# Mutating a nanobody against an archaeal four helix bundle protein

The target was a four helix bundle protein from Archaea: MNENYKIKVAENFMNFMYTLTERVQKRYSQTCAEITESEKLGVPKNLGLLEKKTHQIETLVFLNKSLNKLNKCILGY

The starting nanobody, numbered sequentially along its chain, was: QVQLVESGGGSVQAGGSLRLSCAASGNTGSVNAYGWFRQGPGKEREGVASIFTFVGFTYYTDSVKGRFTISQDNAKNTIYLQMNSLKPEDTAMYFCAGDGGSDDSAGPFGNYDYWGRGTQVTVSS

This is the structural model for those sequences.
Amino acid sequence: MNENYKIKVAENFMNFMYTLTERVQKRYSQTCAEITESEKLGVPKNLGLLEKKTHQIETLVFLNKSLNKLNKCILGY
Amino acid sequence: QVQLVESGGGSVQAGGSLRLSCAASGNTGSVNAYGWFRQGPGKEREGVASIFTFVGFTYYTDSVKGRFTISQDNAKNTIYLQMNSLKPEDTAMYFCAGDGGSDDSAGPFGNYDYWGRGTQVTVSS
């Protein structure tokens, strides 16, 4: 009974992490599109957009590592 | 312990294409990300492309965007780098690498744990 509950809690948290990942990926795509449009208009060095893009990449790398750790926990059961 | 073996390198004329393969074996389920890196003559090794296996995110260095595509075939444990519109400056030894999670670096080309021996790509003008 306690082992089944722990597995369900881990799966729920993993689903939450995938939801956050989808949200960040959508925002990353929007940021990349804004950068591309700015480059077409001859304004390629928007420092705020580049910083936002960098933070989004770092967040995706972190979420990827977190999902790997959760997956190892679930498989270890 | 993950082993990585690259193949598909060779010589090609500028504007041509090559597809590199990286066969992964061992404890591949532990790998967070795979990357392609390259080192040209007298240059430092640089990241080219990464694929993050759990989120499906791909990242490319600026000089290859729109020309190179990284992909993964989970059934074959193989990572590909499709290289189109090749230029002489793409000439380098290309390495496949894997991130096993030993480094907490946040970058898309962080310190990877596993490395192949490399495959040579030569682009003539």
């Amino acid at each position: 009974m306690n082992e089944n509950y722990k597995i369900k809690v881990a799966e729920n948290f993993m689903n939450f992490m995938y939801t956050l990942t989808e949200r960040v990926q959508k925002r990353y795509s929007q940021t990349c599109a804004e950068i591309t449009e700015s480059e077409k208009l001859g304004v390629p060095k928007n420092l705020g957009l580049l910083e936002k893009k960098t933070h989004q990449i770092e967040t995706l790398v972190f979420l990827n590592k977190s999902l790997n750790k959760l997956n190892k926990c679930i498989l270890g059961y | 312990q993950v082993q990585l073996v690259e193949s598909g390198g060779g010589s090609v004329q500028a504007g041509g294409s090559l597809r590199l393969s990286c066969a992964a074996s061992g404890n591949t389920g532990s790998v967070n990300a795979y990357g392609w890196f390259r080192q040209g003559p007298g240059k430092e090794r640089e990241g080219v492309a990464s694929i993050f296996t759990f989120v499906g995110f791909t990242y490319y260095t600026d000089s290859v965007k729109g020309r190179f595509t990284i992909s993964q075939d989970n059934a074959k444990n193989t990572i590909y780098l499709q290289m189109n519109s090749l230029k002489p400056e793409d000439t380098a030894m290309y390495f496949c690498a894997g991130d096993g999670g030993s480094d907490d670096s946040a970058g898309p080309f962080g310190n990877y744990d596993y490395w192949g021996r490399g495959t040579q790509v030569t682009v003539s003008s």

All the structures and binding effects described here were computed, and none were measured.

The first round changed the nanobody's asparagine 32 to glutamate in the CDR1 loop and valine 55 to glutamine in CDR2. The pair was predicted to weaken binding. Asn32 had hydrogen bonded to the target's Asn64 and Asn68, while Val55 had rested against target Thr21 and Asn64, with backbone hydrogen bonds to Gln25 and Asn64. The variant could not be placed reliably on the target. The longer side chains may have crowded the site, but neither could be blamed alone. The starting design remained the baseline.

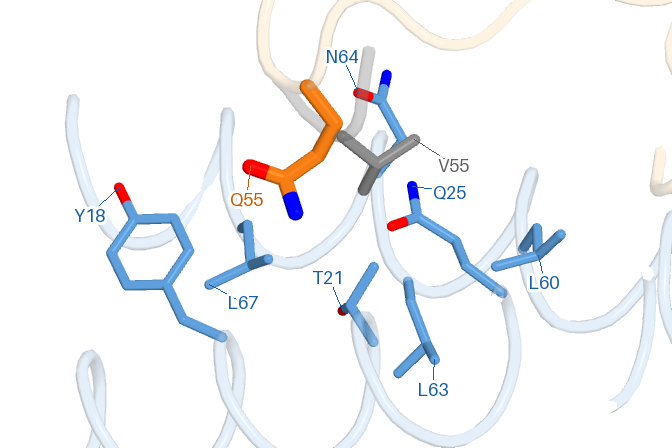
Valine 55 to glutamine, with the old side chain in gray, the new one in orange and target residues, including Thr21, Gln25 and Asn64, in blue. The close-ups each come from a single predicted structure, whose polar contacts are dashed; the discussion ignores those that don't recur across predictions.

Round two, serine 30 to glycine in CDR1, left predicted binding about the same. Ser30 had made a backbone hydrogen bond to target Asn68, whereas glycine only grazed Asn68 and Lys72. That bond seemed dispensable, but with nothing gained, serine stayed.

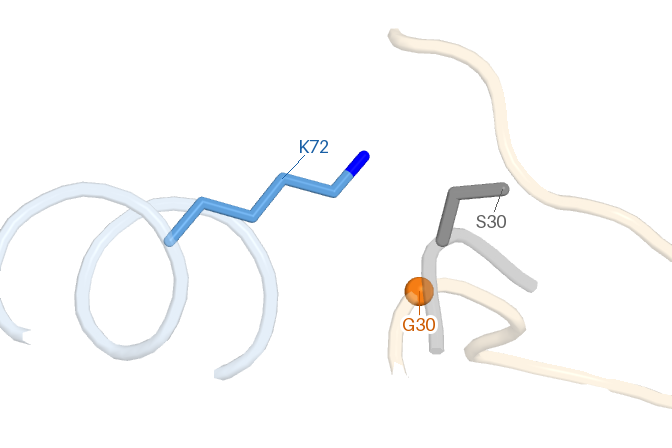
Serine 30 to glycine, beside the target's Lys72.

In round three, phenylalanine 52 to glutamine in CDR2 was predicted to strengthen binding. The ring had lain against target Val61 and Asn64. Glutamine gave up Val61 but stayed against Asn64 and hydrogen bonded to it. An amide can both donate and accept hydrogen bonds, which probably made it a better partner for asparagine than a nonpolar ring. Gln52 joined the baseline.

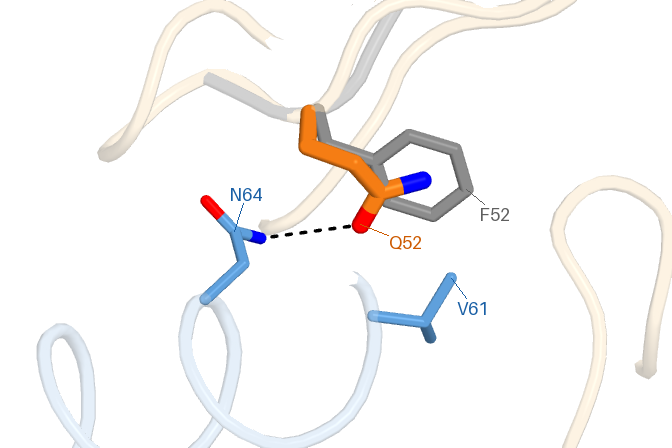
Phenylalanine 52 to glutamine, with target Val61 and Asn64.

Round four changed phenylalanine 54 to leucine, also in CDR2, and the score hardly moved. Leucine preserved the backbone hydrogen bond to target Asn64 and the packing against Leu67 and Asn68, though it no longer reached Asn71. A smaller hydrophobic side chain apparently served just as well. The mutation was not kept.

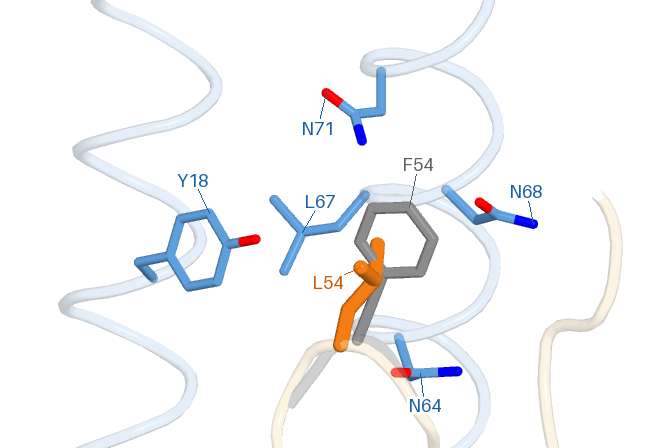
Phenylalanine 54 to leucine, among target Tyr18, Asn64, Leu67, Asn68 and Asn71.

Asparagine 32 to aspartate, in round five, made no appreciable difference to predicted binding. Aspartate retained this CDR1 position's contacts with target Asn64 and Asn68 and added a salt bridge to target Lys65. Meanwhile, the nanobody's Ser105 lost its backbone hydrogen bond to that lysine. The gain and loss may have offset each other, and Asn32 stayed.

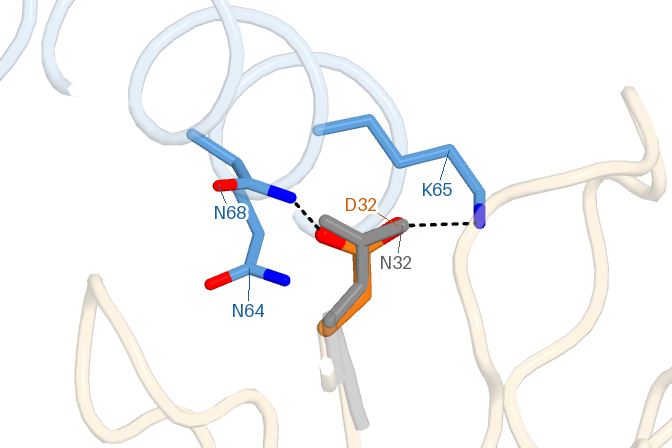
Asparagine 32 to aspartate, near target Asn64, Lys65 and Asn68.

Round six took tyrosine 59 to serine in CDR2 and was inferior by the score. Tyrosine had leaned on target Ile57, but serine made no lasting contact, and the nanobody's Asn32 also stopped packing against target Asn68. Serine was probably too short and polar to cover the isoleucine, so the baseline kept its tyrosine.

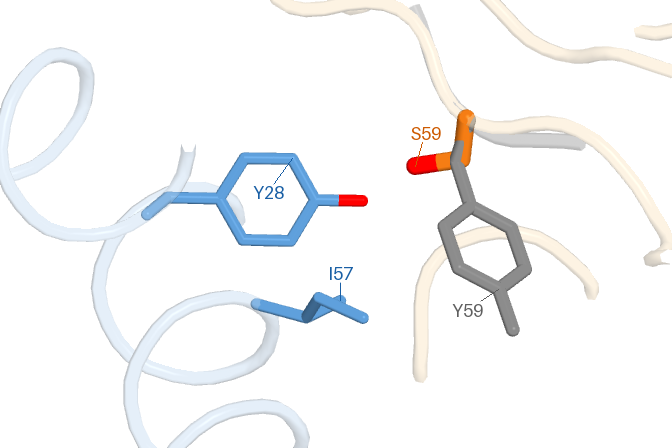
Tyrosine 59 to serine, with the target's Tyr28 and Ile57.

In round seven, phenylalanine 57 to arginine in CDR2 was predicted to weaken binding greatly and was discarded. Phe57 had sat against a hydrophobic patch formed by target Tyr28, Ile57 and Leu60. With arginine, no trustworthy arrangement of the complex emerged. A likely reason was the cost of taking a charged group out of water and pressing it against that patch.

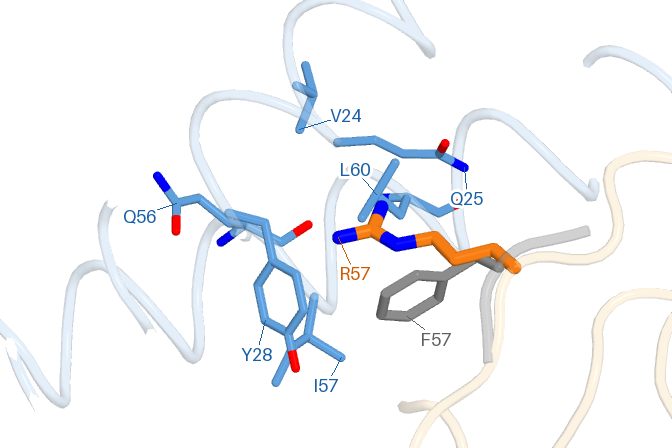
Phenylalanine 57 to arginine, overlaid on the earlier design's pose near target Tyr28, Ile57 and Leu60.

Round eight, tyrosine 59 to arginine, was far inferior by the score. Where the tyrosine design had placed a ring against target Ile57, this variant had no dependable binding position. Taken with the serine result, this suggested that length alone could not replace the ring's flat, largely nonpolar surface. Tyr59 stayed.

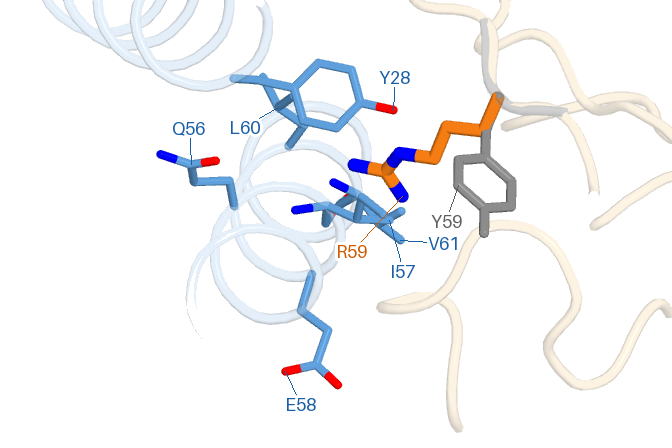
Tyrosine 59 to arginine, overlaid on the earlier design's pose near target Tyr28, Ile57 and Glu58.

Changing valine 55 to threonine in round nine left the score essentially level. Threonine has nearly valine's shape, and it maintained the packing against target Thr21 and Asn64 and the backbone hydrogen bond to Asn64. It added a side-chain hydrogen bond to Asn64, and the nanobody's Phe54 gained a backbone hydrogen bond to target Tyr18. The new bonds may only have repaid the cost of shedding water. Valine was retained.

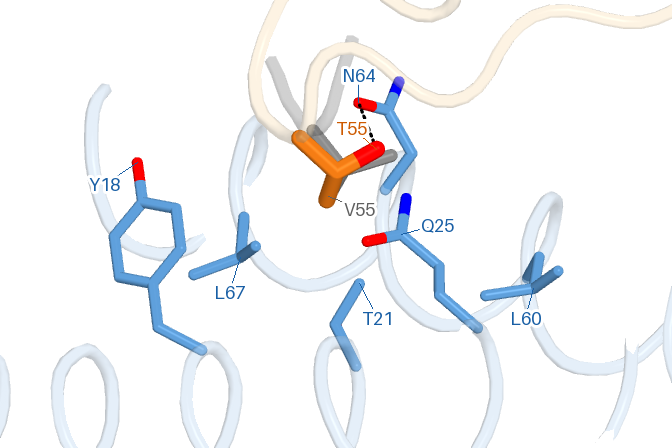
Valine 55 to threonine, with target residues including Tyr18, Thr21 and Asn64.

Round ten changed alanine 106 to leucine in CDR3, and the variant was superior by the score. Alanine had touched only target Glu58, while leucine also reached Phe62 and Lys65. The wider packing, against an aromatic ring and probably the lysine's hydrocarbon stem, seemed to outweigh the loss of the backbone hydrogen bond from the nanobody's Ser105 to target Lys65. Leu106 was carried forward alongside Gln52.

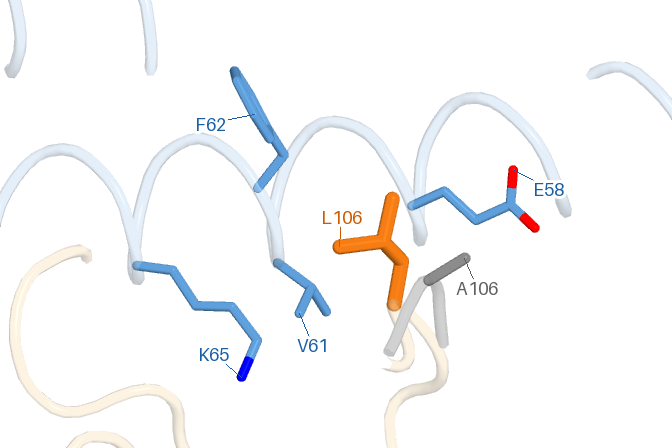
Alanine 106 to leucine, among target Glu58, Val61, Phe62 and Lys65.

For round eleven, proline 108 to tyrosine in CDR3, the prediction was much weaker binding. Proline had rested on target Ile57. Tyrosine kept that contact and added Val61, and the nanobody's Ser105 recovered its backbone hydrogen bond to target Lys65, so the contacts did not explain the result. Perhaps proline's rigidity helped shape the loop. It remained in the baseline.

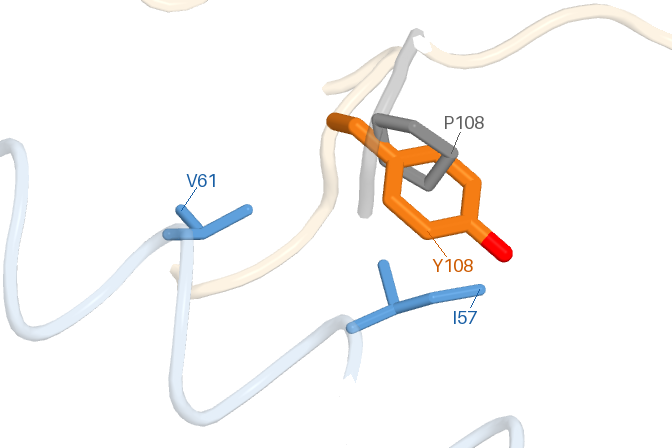
Proline 108 to tyrosine, beside target Ile57 and Val61.

Round twelve, glycine 107 to leucine in CDR3, was about neutral by the score and was not adopted. Both residues merely brushed target Val61, so the added hydrophobic bulk apparently found little to cover.

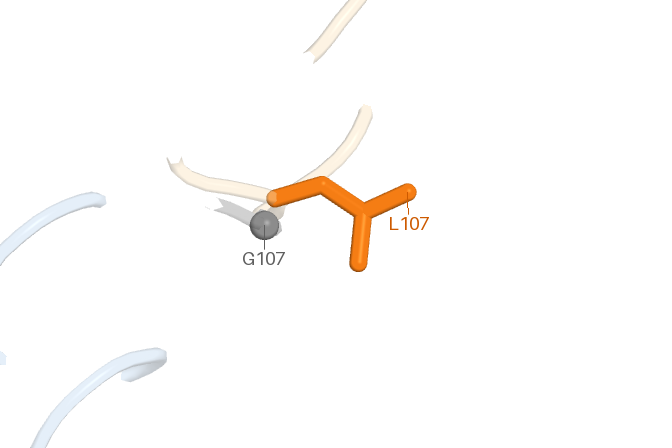
Glycine 107 to leucine, with no target residue near enough to be drawn.

Round thirteen combined phenylalanine 54 to proline in CDR2 with glycine 107 to aspartate in CDR3. Together they were predicted to strengthen binding. Position 54 exchanged its backbone hydrogen bond to target Asn64 and its packing against Leu67, Asn68 and Asn71 for packing against Tyr18. Gly107 had skimmed target Val61, and Asp107 made no consistent contact.

Nearby, the nanobody's Thr53 gained backbone hydrogen bonds to target Asn64 and Asn68, and its Gln52 settled against target Val61. Proline may have reseated CDR2, but neither mutation was tried alone, so the credit belonged to the pair. Both entered the baseline.

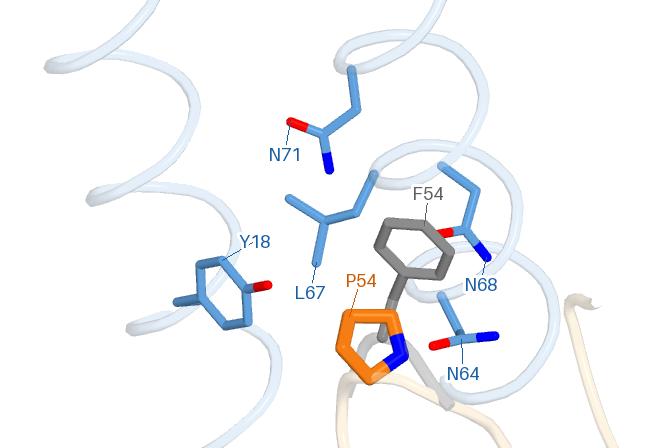
Phenylalanine 54 to proline, with target Tyr18, Asn64, Leu67, Asn68 and Asn71.

In round fourteen, glycine 29 to arginine in CDR1 left predicted binding largely unchanged. Glycine had no regular partner on the target, whereas arginine reached target Tyr77. That residue ends the chain and may have been too mobile to offer much. Glycine stayed.

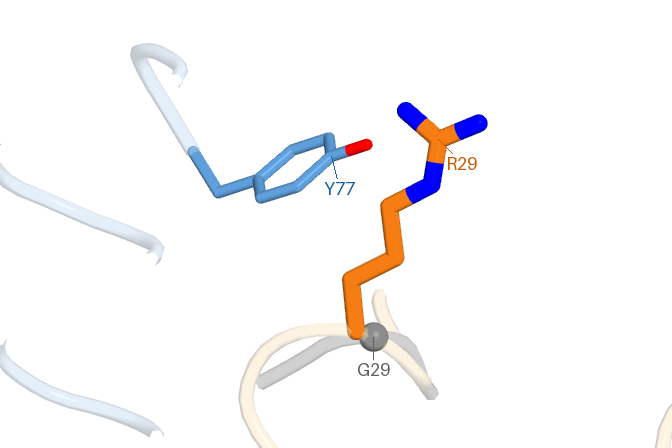
Glycine 29 to arginine, beside the target's Tyr77.

Round fifteen changed glutamine 52 to glutamate, which was far inferior by the score and was dropped. Glutamate still lay against target Asn64 but lost the hydrogen bond to it and the contact with Val61. The nanobody's Pro54 left target Tyr18, and its Phe57 traded target Ile57 for Gln25. Glutamate matches glutamine in size, but its side chain is charged and cannot donate a hydrogen bond, which plausibly unsettled the loop.

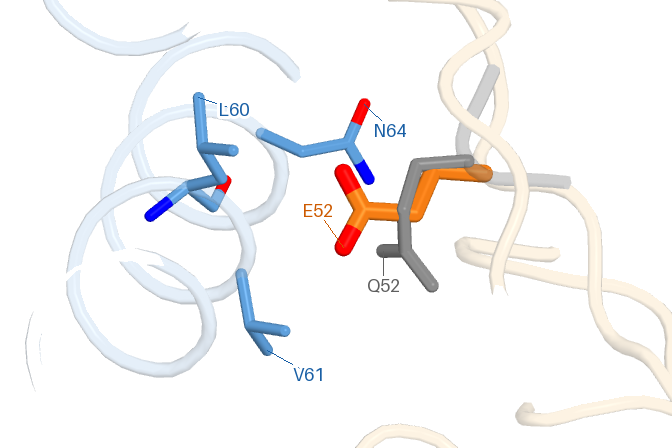
Glutamine 52 to glutamate, near target Leu60, Val61 and Asn64.

Phenylalanine 57 to threonine, in round sixteen, was predicted to weaken binding. Threonine hydrogen bonded to target Gln25 but abandoned Tyr28, Ile57 and Leu60, and the nanobody's Gln52 lost its hydrogen bond to target Asn64. A polar contact seemed a poor exchange for covering the hydrophobic patch, and the baseline stood.

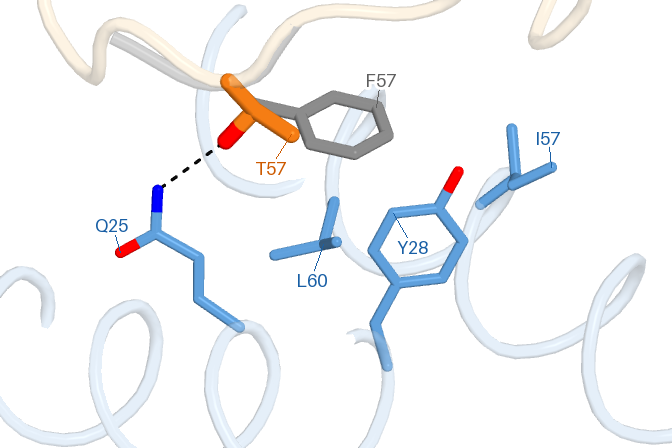
Phenylalanine 57 to threonine, with target Gln25, Tyr28, Ile57 and Leu60.

Round seventeen tried phenylalanine 57 to methionine, and the score rated it inferior. Methionine kept target Tyr28 and Leu60 and added Gln25, but missed Ile57. The nanobody's Asn32 and Tyr59 gained packing against target Lys65 and Tyr28, respectively. However, its Gln52 lost target Val61 and the hydrogen bond to Asn64, and its Pro54 lost target Tyr18. Hydrophobicity alone was apparently insufficient without the ring's shape, and Phe57 stayed.

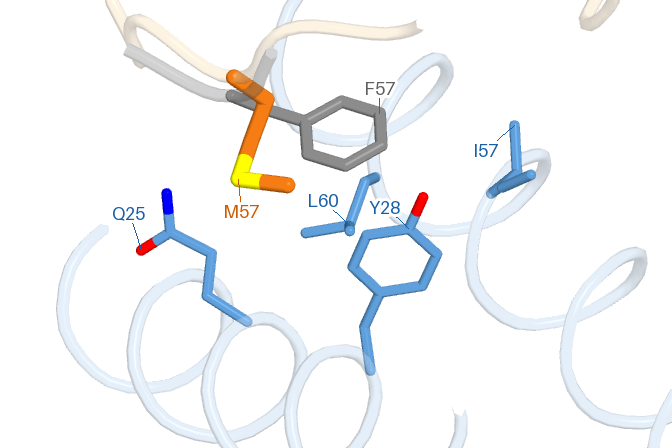
Phenylalanine 57 to methionine, among target Gln25, Tyr28, Ile57 and Leu60.

In round eighteen, phenylalanine 57 to proline was predicted to weaken binding sharply and was rejected. The modelled complex was too uncertain to read contacts from. Proline probably could not span target Tyr28, Ile57 and Leu60 as phenylalanine had, and it may also have distorted the backbone.

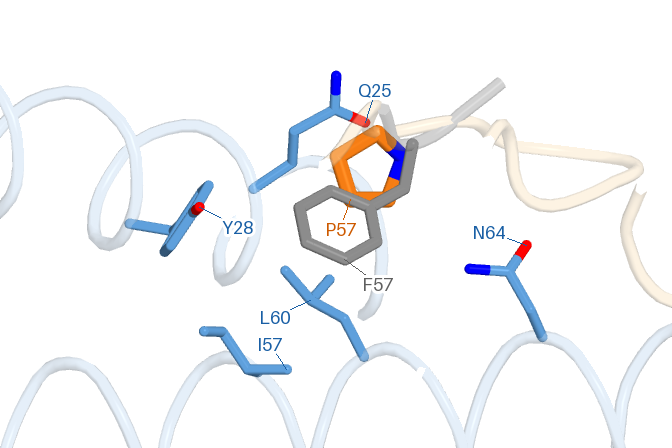
Phenylalanine 57 to proline, with target residues including Tyr28, Ile57 and Leu60.

Round nineteen, serine 105 to methionine in CDR3, was inferior by the score. In this baseline, Ser105 again had its backbone hydrogen bond to target Lys65, whereas methionine made only glancing contact with Val61 and Lys65. The nanobody's Gln52 also lost its packing against target Val61 and its hydrogen bond to Asn64, suggesting that the larger residue disturbed the fit beyond its own loop. Serine was kept.

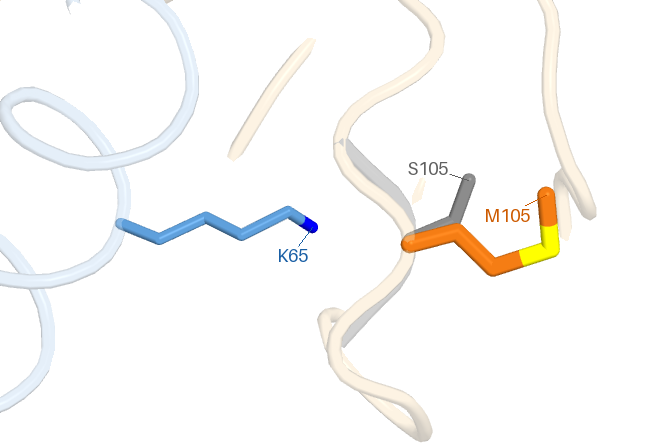
Serine 105 to methionine, beside the target's Lys65.

The best design overall came from round thirteen: QVQLVESGGGSVQAGGSLRLSCAASGNTGSVNAYGWFRQGPGKEREGVASIQTPVGFTYYTDSVKGRFTISQDNAKNTIYLQMNSLKPEDTAMYFCAGDGGSDDSLDPFGNYDYWGRGTQVTVSS

It carried phenylalanine 52 to glutamine, phenylalanine 54 to proline, alanine 106 to leucine and glycine 107 to aspartate. It was far superior to the starting nanobody by the score, and its interface was predicted with confidence.

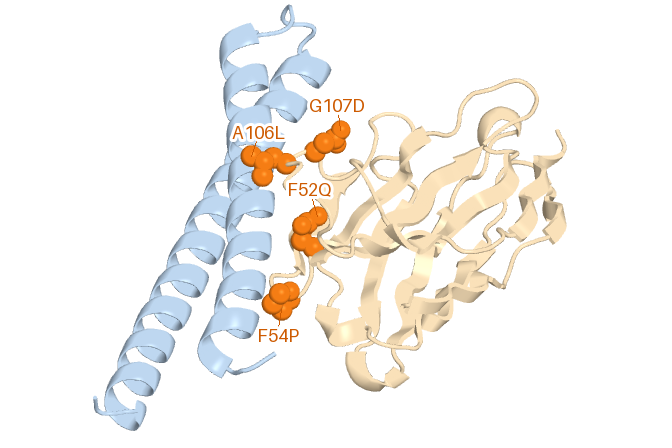
The whole final complex, with the target in pale blue, the nanobody in pale orange and the side chains that differ from the start as orange spheres.

Against this target, the predictions favored a binder that covered the hydrophobic helix surface with well-fitted side chains. That meant an aromatic Phe57 against target Tyr28, Ile57 and Leu60, the rings of Tyr59 and Pro108 against target Ile57, and a nonpolar Leu106 long enough to reach target Phe62.

Around the target's Asn64 and Asn68, they favored hydrogen bonding from the neutral amide of Gln52, from asparagine or aspartate at position 32, and through backbone bonds involving Thr53 and Val55. A compact valine or threonine suited position 55, and Pro54, against target Tyr18, was favored in combination with Asp107. The nanobody's Asp99 and Asp104 formed salt bridges with target Lys65 and Lys69 in the final model, though no round tested their worth.

The predictions argued against replacing the rings at binder positions 57 and 59, especially with arginine at either or proline at 57. They also disfavored a negative charge at 52, bulky replacements at 105 and 108, and Glu32 paired with Gln55. Extra contacts alone did not reliably improve predicted binding, and every favored change left the packing of Phe57, Tyr59 and Pro108 intact.